# Recognizing the loops and strands of a phage tail tube protein

A surface made largely of loops and strands poses a mixed chemical problem: a binder must cover hydrophobic side chains, satisfy exposed backbone groups and accommodate charges of both signs. The target here was such a surface on a phage tail tube protein from Ornithinimicrobium, and its partner was a 94-residue minibinder. All structures and effects described came from computation, not from experiment.

Target sequence: MSITATEAVFNSSYRLDVSDDDGTTWTPIAGLNSFSPTTATTTADNSDFNSGQYGSDVPTQKKVAVTATVIRRHDGTAYDAGQELVRVSAEDGSLLRYRWYDSGFVGGESKEADAYAQWAPQGGNQTTLQNINITLNVQGKPESVAHPDAP

Starting binder: SLDNYSDEEILIYLVFALEDVLYYHPDILKGIDKEDFKEFLSKKNKKISVKDVRDFLKKFSEEDRFKIVKIALKKAFGIDDEEEVKEFLDSLLN

Folding the sequences together gives this model.
């Protein structure tokens, strides 16, 4: 078998790791194809007639949602351990700790946070790579941390 | 078997598996310059060709590139038959 002159295009240099022991042990999430941390603004209270009627929609808190796509990975006997931690935590609603960093250079972004995960397989055929949409609903403000590749 | 994958899919999975070798398998990287891995993977936010993979693997000894590719093929495709690994590696290098 052989691969001819083929190219692949990648959307992100980020790494995403997960911990089920509060950041003591980090498990890489394999197959990360795209990554986007997004700050979303949430109005704390819509229900006050006076506030809603007078257009008082000033944001009262910020939320961070991290979105990623992964290609489903396995070694023939088991799925990727990092992907499985995310999938199981999404199924049982548990809070895990995540870190993400731009592995393209040691001065890159490097963050940690607790988050609840969503695991959404994209519909597709049975004979090709399966993409999974991961959404991390970050709890609180992500912490800036030392880059894992820094000396 | 790789027969169910396009060449682009094989390349994508292989690159992700090589990245996993860097982060999962420090024991295999003992005595190997990790900066060669990091330099290769820095291209991941652009394009990676079969030639890029070939040039990267040729930086290592024959023994080391076999160890690296064996792990990568197991992680990417569940392939752990050494003759199959050797055939793939020979195909990739030529």
């Amino acid at each position: 078998m052989s691969i001819t002159a083929t190219e692949a295009v990648f959307n992100s240099s980020y790494r995403l790791d997960v911990s089920d022991d509060d950041g003591t042990t980090w498990t890489p999430i394999a197959g990360l194809n795209s990554f986007s941390p997004t700050t979303a603004t949430t109005t704390a209270d819509n229900s006050d007639f006076n506030s809603g009627q007078y257009g008082s929609d000033v944001p009262t808190q910020k939320k961070v949602a991290v979105t990623a796509t992964v290609i489903r990975r396995h070694d023939g006997t088991a799925y990727d351990a990092g992907q499985e931690l995310v999938r199981v935590s999404a199924e049982d609603g548990s809070l895990l700790r995540y870190r993400w960093y731009d592995s393209g250079f040691v001065g890159g972004e490097s963050k940690e946070a607790d988050a609840y995960a969503q695991w959404a397989p994209q519909g597709g055929n049975q004979t090709t790579l399966q993409n999974i949409n991961i959404t991390l609903n970050v709890q609180g403000k992500p912490e800036s941390v030392a880059h894992p590749d820094a000396p | 078997s790789l027969d169910n994958y396009s060449d682009e899919e094989i390349l994508i999975y292989l690159v992700f598996a090589l990245e996993d070798v860097l982060y999962y398998h420090p024991d295999i990287l003992k005595g190997i310059d990790k900066e060669d891995f990091k330099e290769f993977l820095s291209k991941k936010n652009k394009k990676i060709s079969v030639k890029d993979v070939r040039d990267f693997l040729k930086k290592f000894s024959e023994e080391d590139r076999f160890k690296i590719v064996k792990i990568a093929l197991k992680k990417a495709f569940g392939i752990d038959d050494e003759e199959e690994v050797k055939e793939f590696l020979d195909s990739l290098l030529n």

Each step mutated the best binder so far, the incumbent, and was judged against it.

## 1. Positions 2, 9, 20 and 24

The mutations were L2→W, E9→Q, D20→I and Y24→V. L2 had touched target M1, and E9 target L129. D20 formed a salt bridge with target R73, while Y24 hydrogen-bonded to target D80 and the P28 backbone.

The variant was predicted to bind more weakly and could not be placed reliably. Isoleucine and valine cannot supply those polar bonds, a plausible cause.

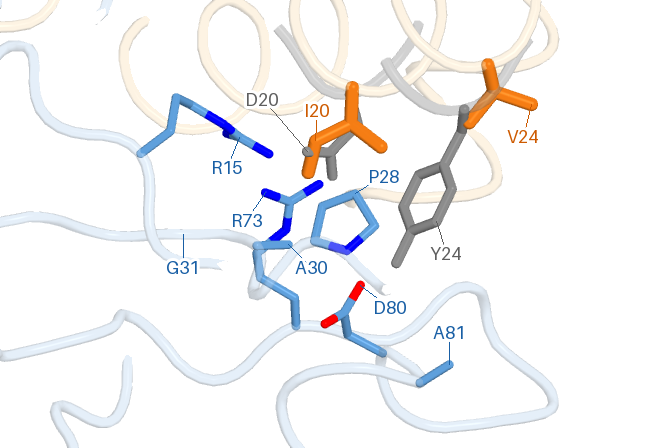
Y24→V and D20→I overlaid on the earlier pose, with old side chains gray, new ones orange and target residues, including P28, R73 and D80, blue. Each close-up shows one of several predicted models, with close polar atoms joined by dashes; only those that persist from model to model count as bonds in the text.

## 2. Positions 8, 9, 19 and 46

This step combined E8→R, E9→A, E19→P and K46→R. E8 grazed target T6 and E7, E9 met target L129, E19 paired with target R15, and K46 bonded backbone to backbone with target F10.

The set was predicted to be deleterious, leaving the pose uncertain. Proline was the natural suspect, since it removes the charge and disrupts helical hydrogen bonding.

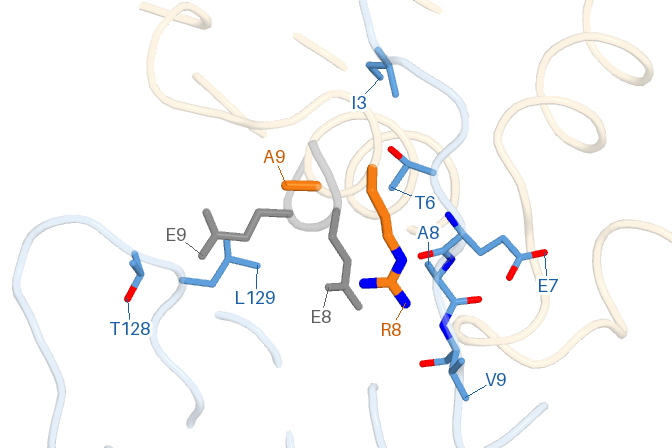
E8→R and E9→A overlaid on the earlier pose near target T6, E7 and L129.

## 3. Positions 13 and 48

Y13→L replaced a ring lying against target I71 and L129. I48→L altered a strand residue that contacted target F10 and hydrogen-bonded through its backbone to target A8.

Predicted binding became much tighter, and this variant became the incumbent. L13 touched target R73 and L129, while L48 kept its predecessor's contacts. Binder S42 reached target G104, and binder K44 gained a backbone bond to target S12. The leucines may have let the surfaces settle together better, though neither could be credited separately.

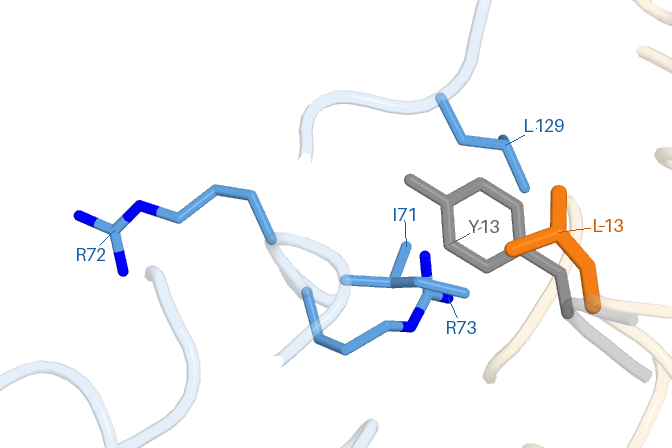
Y13→L beside target I71, R73 and L129.

## 4. Positions 16 and 23

F16→Y accompanied Y23→K. F16 nestled among target F10, G31, L32, N33 and I71, and Y23 leaned on target R15.

The pair was predicted to be strongly deleterious, with no dependable pose. A hydroxyl may be costly in F16's largely nonpolar surroundings, and lysine could repel target R15.

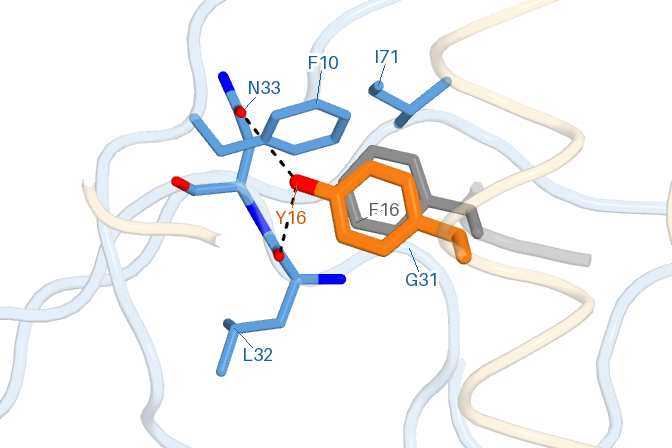
F16→Y among target F10, G31, L32, N33 and I71.

## 5. Positions 23 and 50

Y23→F removed the hydroxyl from the ring beside target R15. V50→I enlarged a residue that contacted target I3 and T6.

Despite their conservative chemistry, the mutations were predicted to weaken binding greatly. No clear pose emerged, and the earlier contacts offered no explanation.

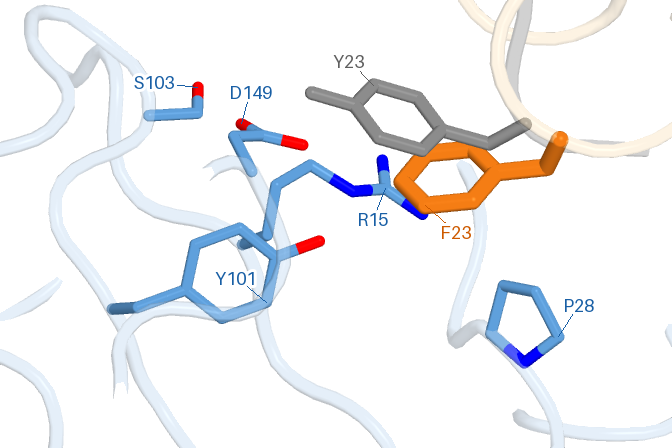
Y23→F overlaid on the earlier pose near target R15, P28 and Y101.

## 6. Positions 9, 38, 42 and 50

Next came E9→L, K38→R, S42→L and V50→S. The old residues touched, respectively, target T127 and L129, D149, G104, and I3 and T6.

The variant was predicted to bind far more weakly, its placement unresolved. Serine probably covered target I3 poorly, and leucine may have crowded target G104.

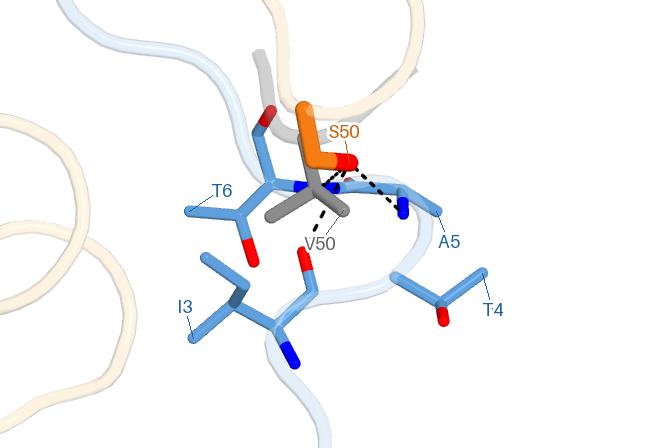
V50→S beside target I3, T4 and T6.

## 7. Positions 11 and 24

L11→K was paired with Y24→F. L11 rested on target T6, E7 and A8, while Y24 hydrogen-bonded to target D80 and the backbone of P28 and A30.

The predicted effect was severely deleterious, and the model found no convincing arrangement. Phenylalanine lacks the hydrogen-bonding hydroxyl, and lysine may have introduced charge where nonpolar packing was needed.

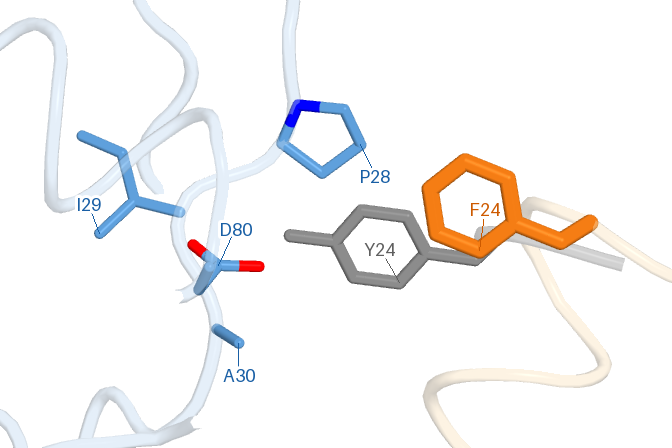
Y24→F overlaid on the earlier pose near target P28, A30 and D80.

## 8. Positions 20 and 50

D20→E lengthened an acid that, in the incumbent, only brushed target A30. V50→Y put a ring in place of the valine against target I3 and T6.

Together they were predicted to be beneficial and were carried forward. E20 lay against target A30 and formed a salt bridge with target R73, presumably helped by its extra methylene. Y50 kept valine's partners, while binder I10 and F88 lost touch with target I3 and M1. The bridge was an attractive explanation, but was not tested alone.

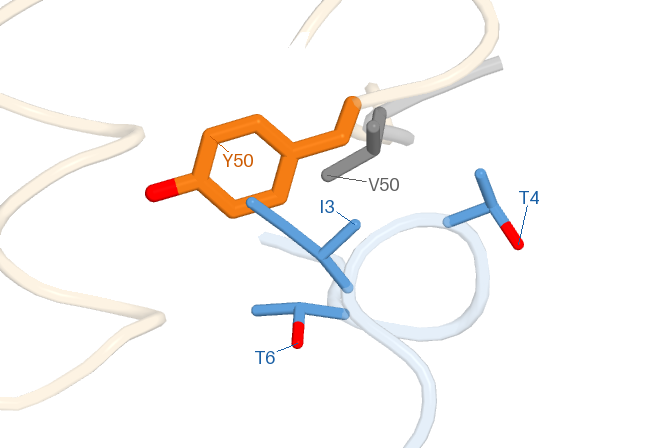
V50→Y beside target I3, T4 and T6.

## 9. Positions 24 and 75

The mutations were Y24→E and K75→M. Y24 sat against target P28 and D80, with its hydrogen bonds intact, and K75 bonded through its backbone to target R73.

Much weaker binding was predicted, without a trustworthy pose. Glutamate would give up the ring and probably repel target D80.

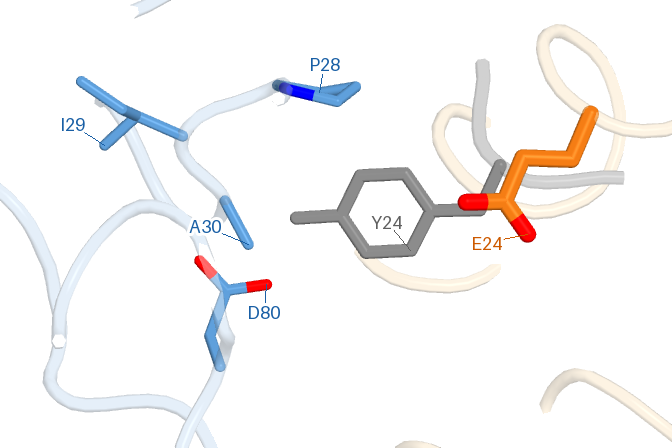
Y24→E overlaid on the earlier pose near target P28, A30 and D80.

## 10. Positions 3, 7, 10 and 33

This step introduced D3→N, D7→N, I10→K and D33→K. Of the old residues, only D7 had a steady partner, target T6.

The variant was predicted to bind more tightly and replaced the incumbent. N7 still touched target T6, and the other mutated residues made no lasting contact. Binder Y50 and K51 now engaged target T4, the latter through a backbone bond, although binder L11 left target T6. The shift toward positive charge may have suited this acidic target, since the mutated residues' own contacts did not explain the gain.

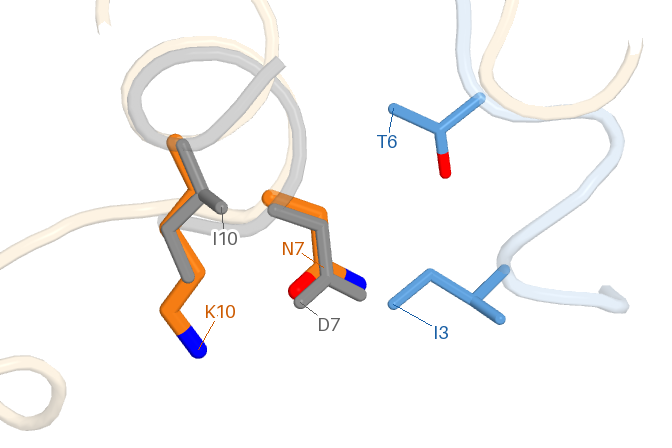
D7→N and I10→K near target I3 and T6.

## 11. Positions 8, 11, 17 and 42

E8→N, L11→W, A17→M and S42→T were made together. E8 touched target A8, L11 target E7 and A8, and S42 target G104, while A17 skimmed target R73.

The combination was predicted to be highly deleterious and yielded no reliable complex. Tryptophan or methionine may have overfilled the available space.

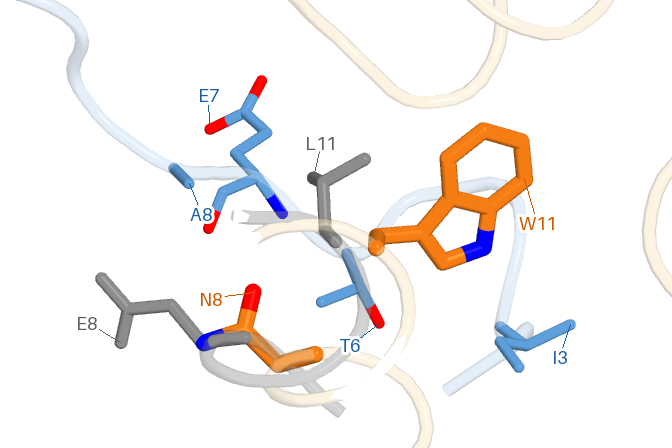
L11→W and E8→N overlaid on the earlier pose near target T6, E7 and A8.

## 12. Positions 15 and 20

V15→W enlarged a residue touching target F10, and E20→Q neutralized the partner of target R73.

Predicted binding weakened sharply, and the pose became indeterminate. Glutamine cannot form the salt bridge, and an indole might not fit beside target F10.

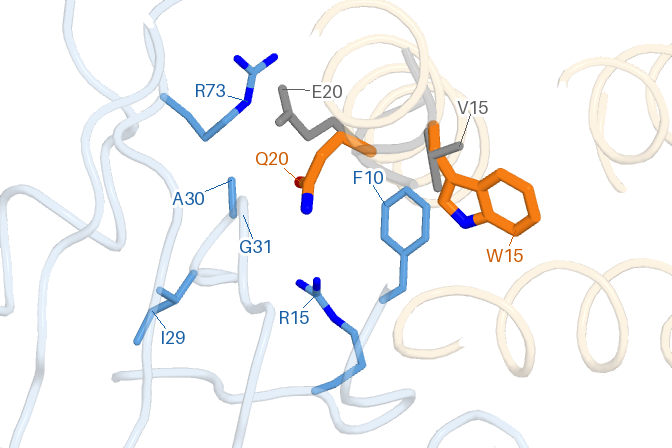
E20→Q and V15→W overlaid on the earlier pose near target F10, A30 and R73.

## 13. Positions 12 and 48

I12→A and L48→V shortened side chains that both met target F10. I12 also touched target A8 and L129.

The variant was predicted to bind much more weakly, with no settled orientation. Trimming both probably left target F10 poorly covered.

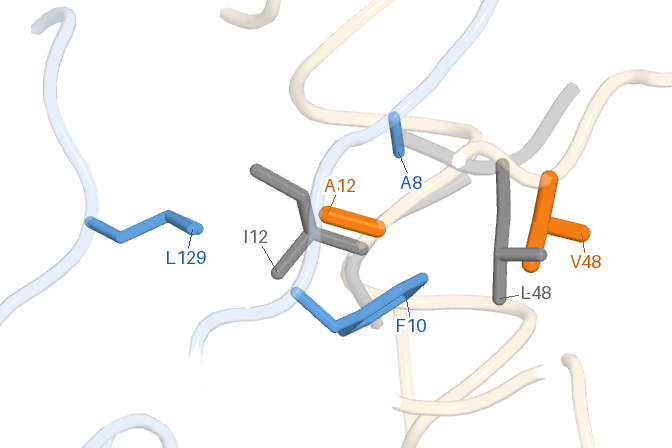
L48→V and I12→A around target A8, F10 and L129.

## 14. Positions 20 and 41

E20→N replaced the acid paired with target R73. L41→K changed a helix residue with no persistent target contact.

These mutations were predicted to be very deleterious, and placement was again doubtful. Asparagine lacks glutamate's reach and charge, while lysine may have disturbed the binder's own packing.

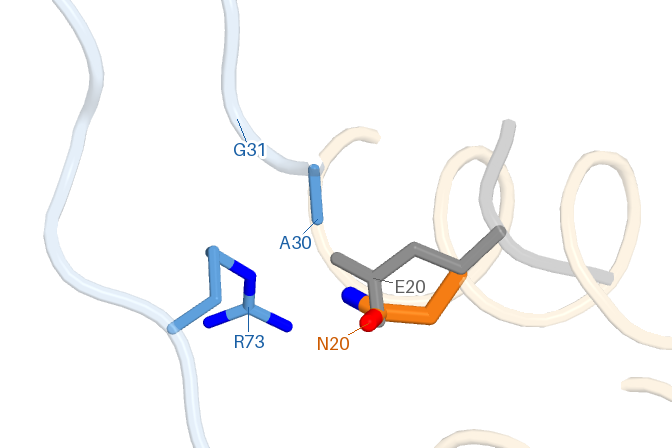
E20→N overlaid on the earlier pose near target A30, G31 and R73.

## 15. Positions 11, 23, 48 and 74

The step combined L11→I, Y23→F, L48→Y and K74→E. L11 contacted target E7 and A8, Y23 target R15 and P28, and L48 target A8 and F10. K74 lay at the fringe of target D75.

Far weaker binding was predicted, and no credible pose remained. Tyrosine could have crowded target F10, and glutamate repelled target D75. Y23→F had also featured in step 5, but never alone.

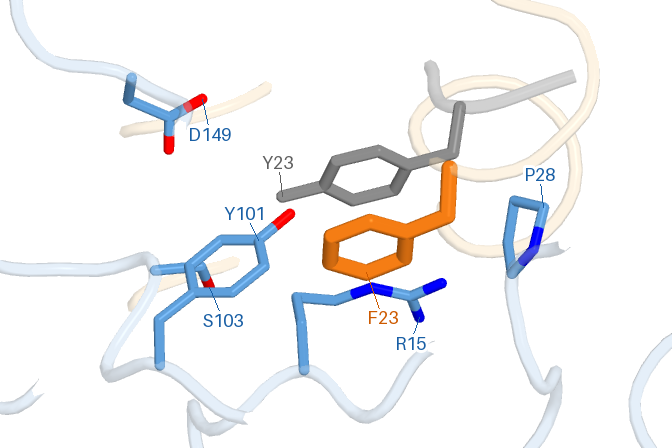
Y23→F overlaid on the earlier pose near target R15, P28 and Y101.

## 16. Positions 38 and 48

K38→E reversed a charge paired with target D149. L48→V shortened the strand residue against target A8 and F10.

The pair was predicted to be deleterious. E38 lost steady contact with the target, probably through repulsion, while V48 kept leucine's contacts. Binder S42 left target G104, and binder K44 lost its backbone bonds to target N11 and S12, losses that minor gains elsewhere did not offset. Because a pose survived with V48, I12→A became the likelier cause of the collapse in step 13.

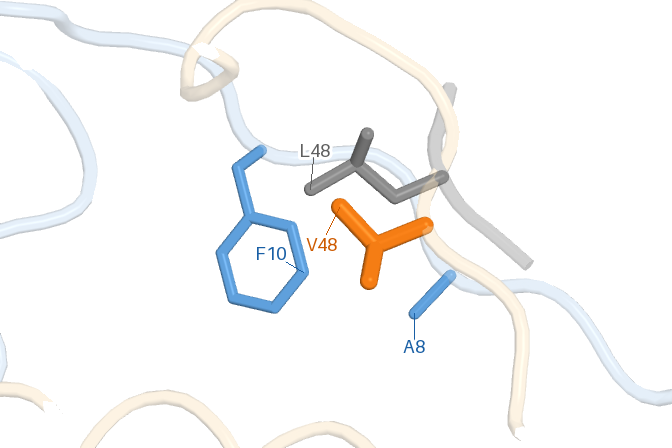
L48→V beside target A8 and F10.

## 17. Positions 15 and 54

V15→I added a methylene next to target F10, and R54→D replaced an arginine resting on target T4.

The variant was predicted to bind far more weakly and could not be positioned with confidence. As in step 12, extra bulk at position 15 may have been unwelcome, though the charge reversal could equally have been responsible.

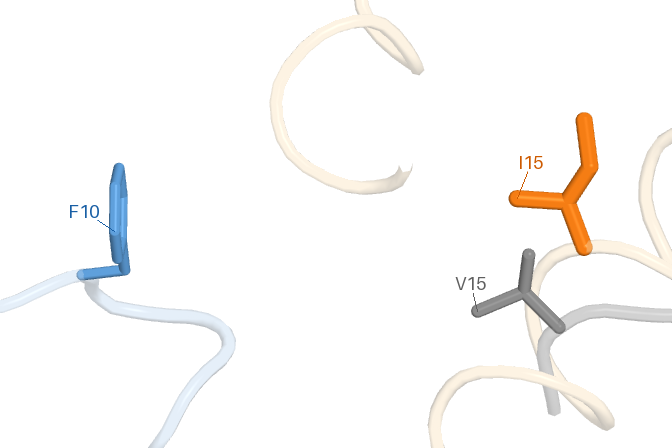
V15→I beside target F10.

## What the target asks of a binder

The best design came from step 10 and also carried the mutations of steps 3 and 8. It had a confidently modelled interface and was predicted to bind much more tightly than the start.

Final binder: SLNNYSNEEKLILLVFALEEVLYYHPDILKGIKKEDFKEFLSKKNKKLSYKDVRDFLKKFSEEDRFKIVKIALKKAFGIDDEEEVKEFLDSLLN

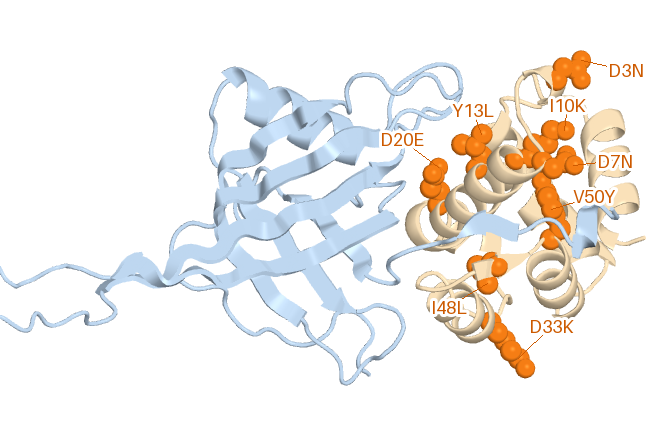
The final complex, with the target pale blue, the binder pale orange and the side chains changed from the start as orange spheres.

Since mutations always came in groups, individual preferences remained inferences. The predictions favored a closely fitted hydrophobic cover for target F10, supplied by binder I12, V15, F16 and L48, with L11 and L13 nearby. Backbone hydrogen bonds from binder K44, K46, L48, Y50 and K51 secured the target segment from T4 to S12.

Around this core, the predictions favored complementary charges: binder E19 and E20 opposite target R15 and R73, and binder K38 and K47 opposite target D149 and E7. They also favored keeping tyrosine at binder positions 23 and 24, the latter hydrogen-bonding to target D80 and the P28 backbone, and a less acidic periphery. They argued against enlarging or hollowing out the cluster around target F10, placing proline in the first helix, and setting like charges face to face.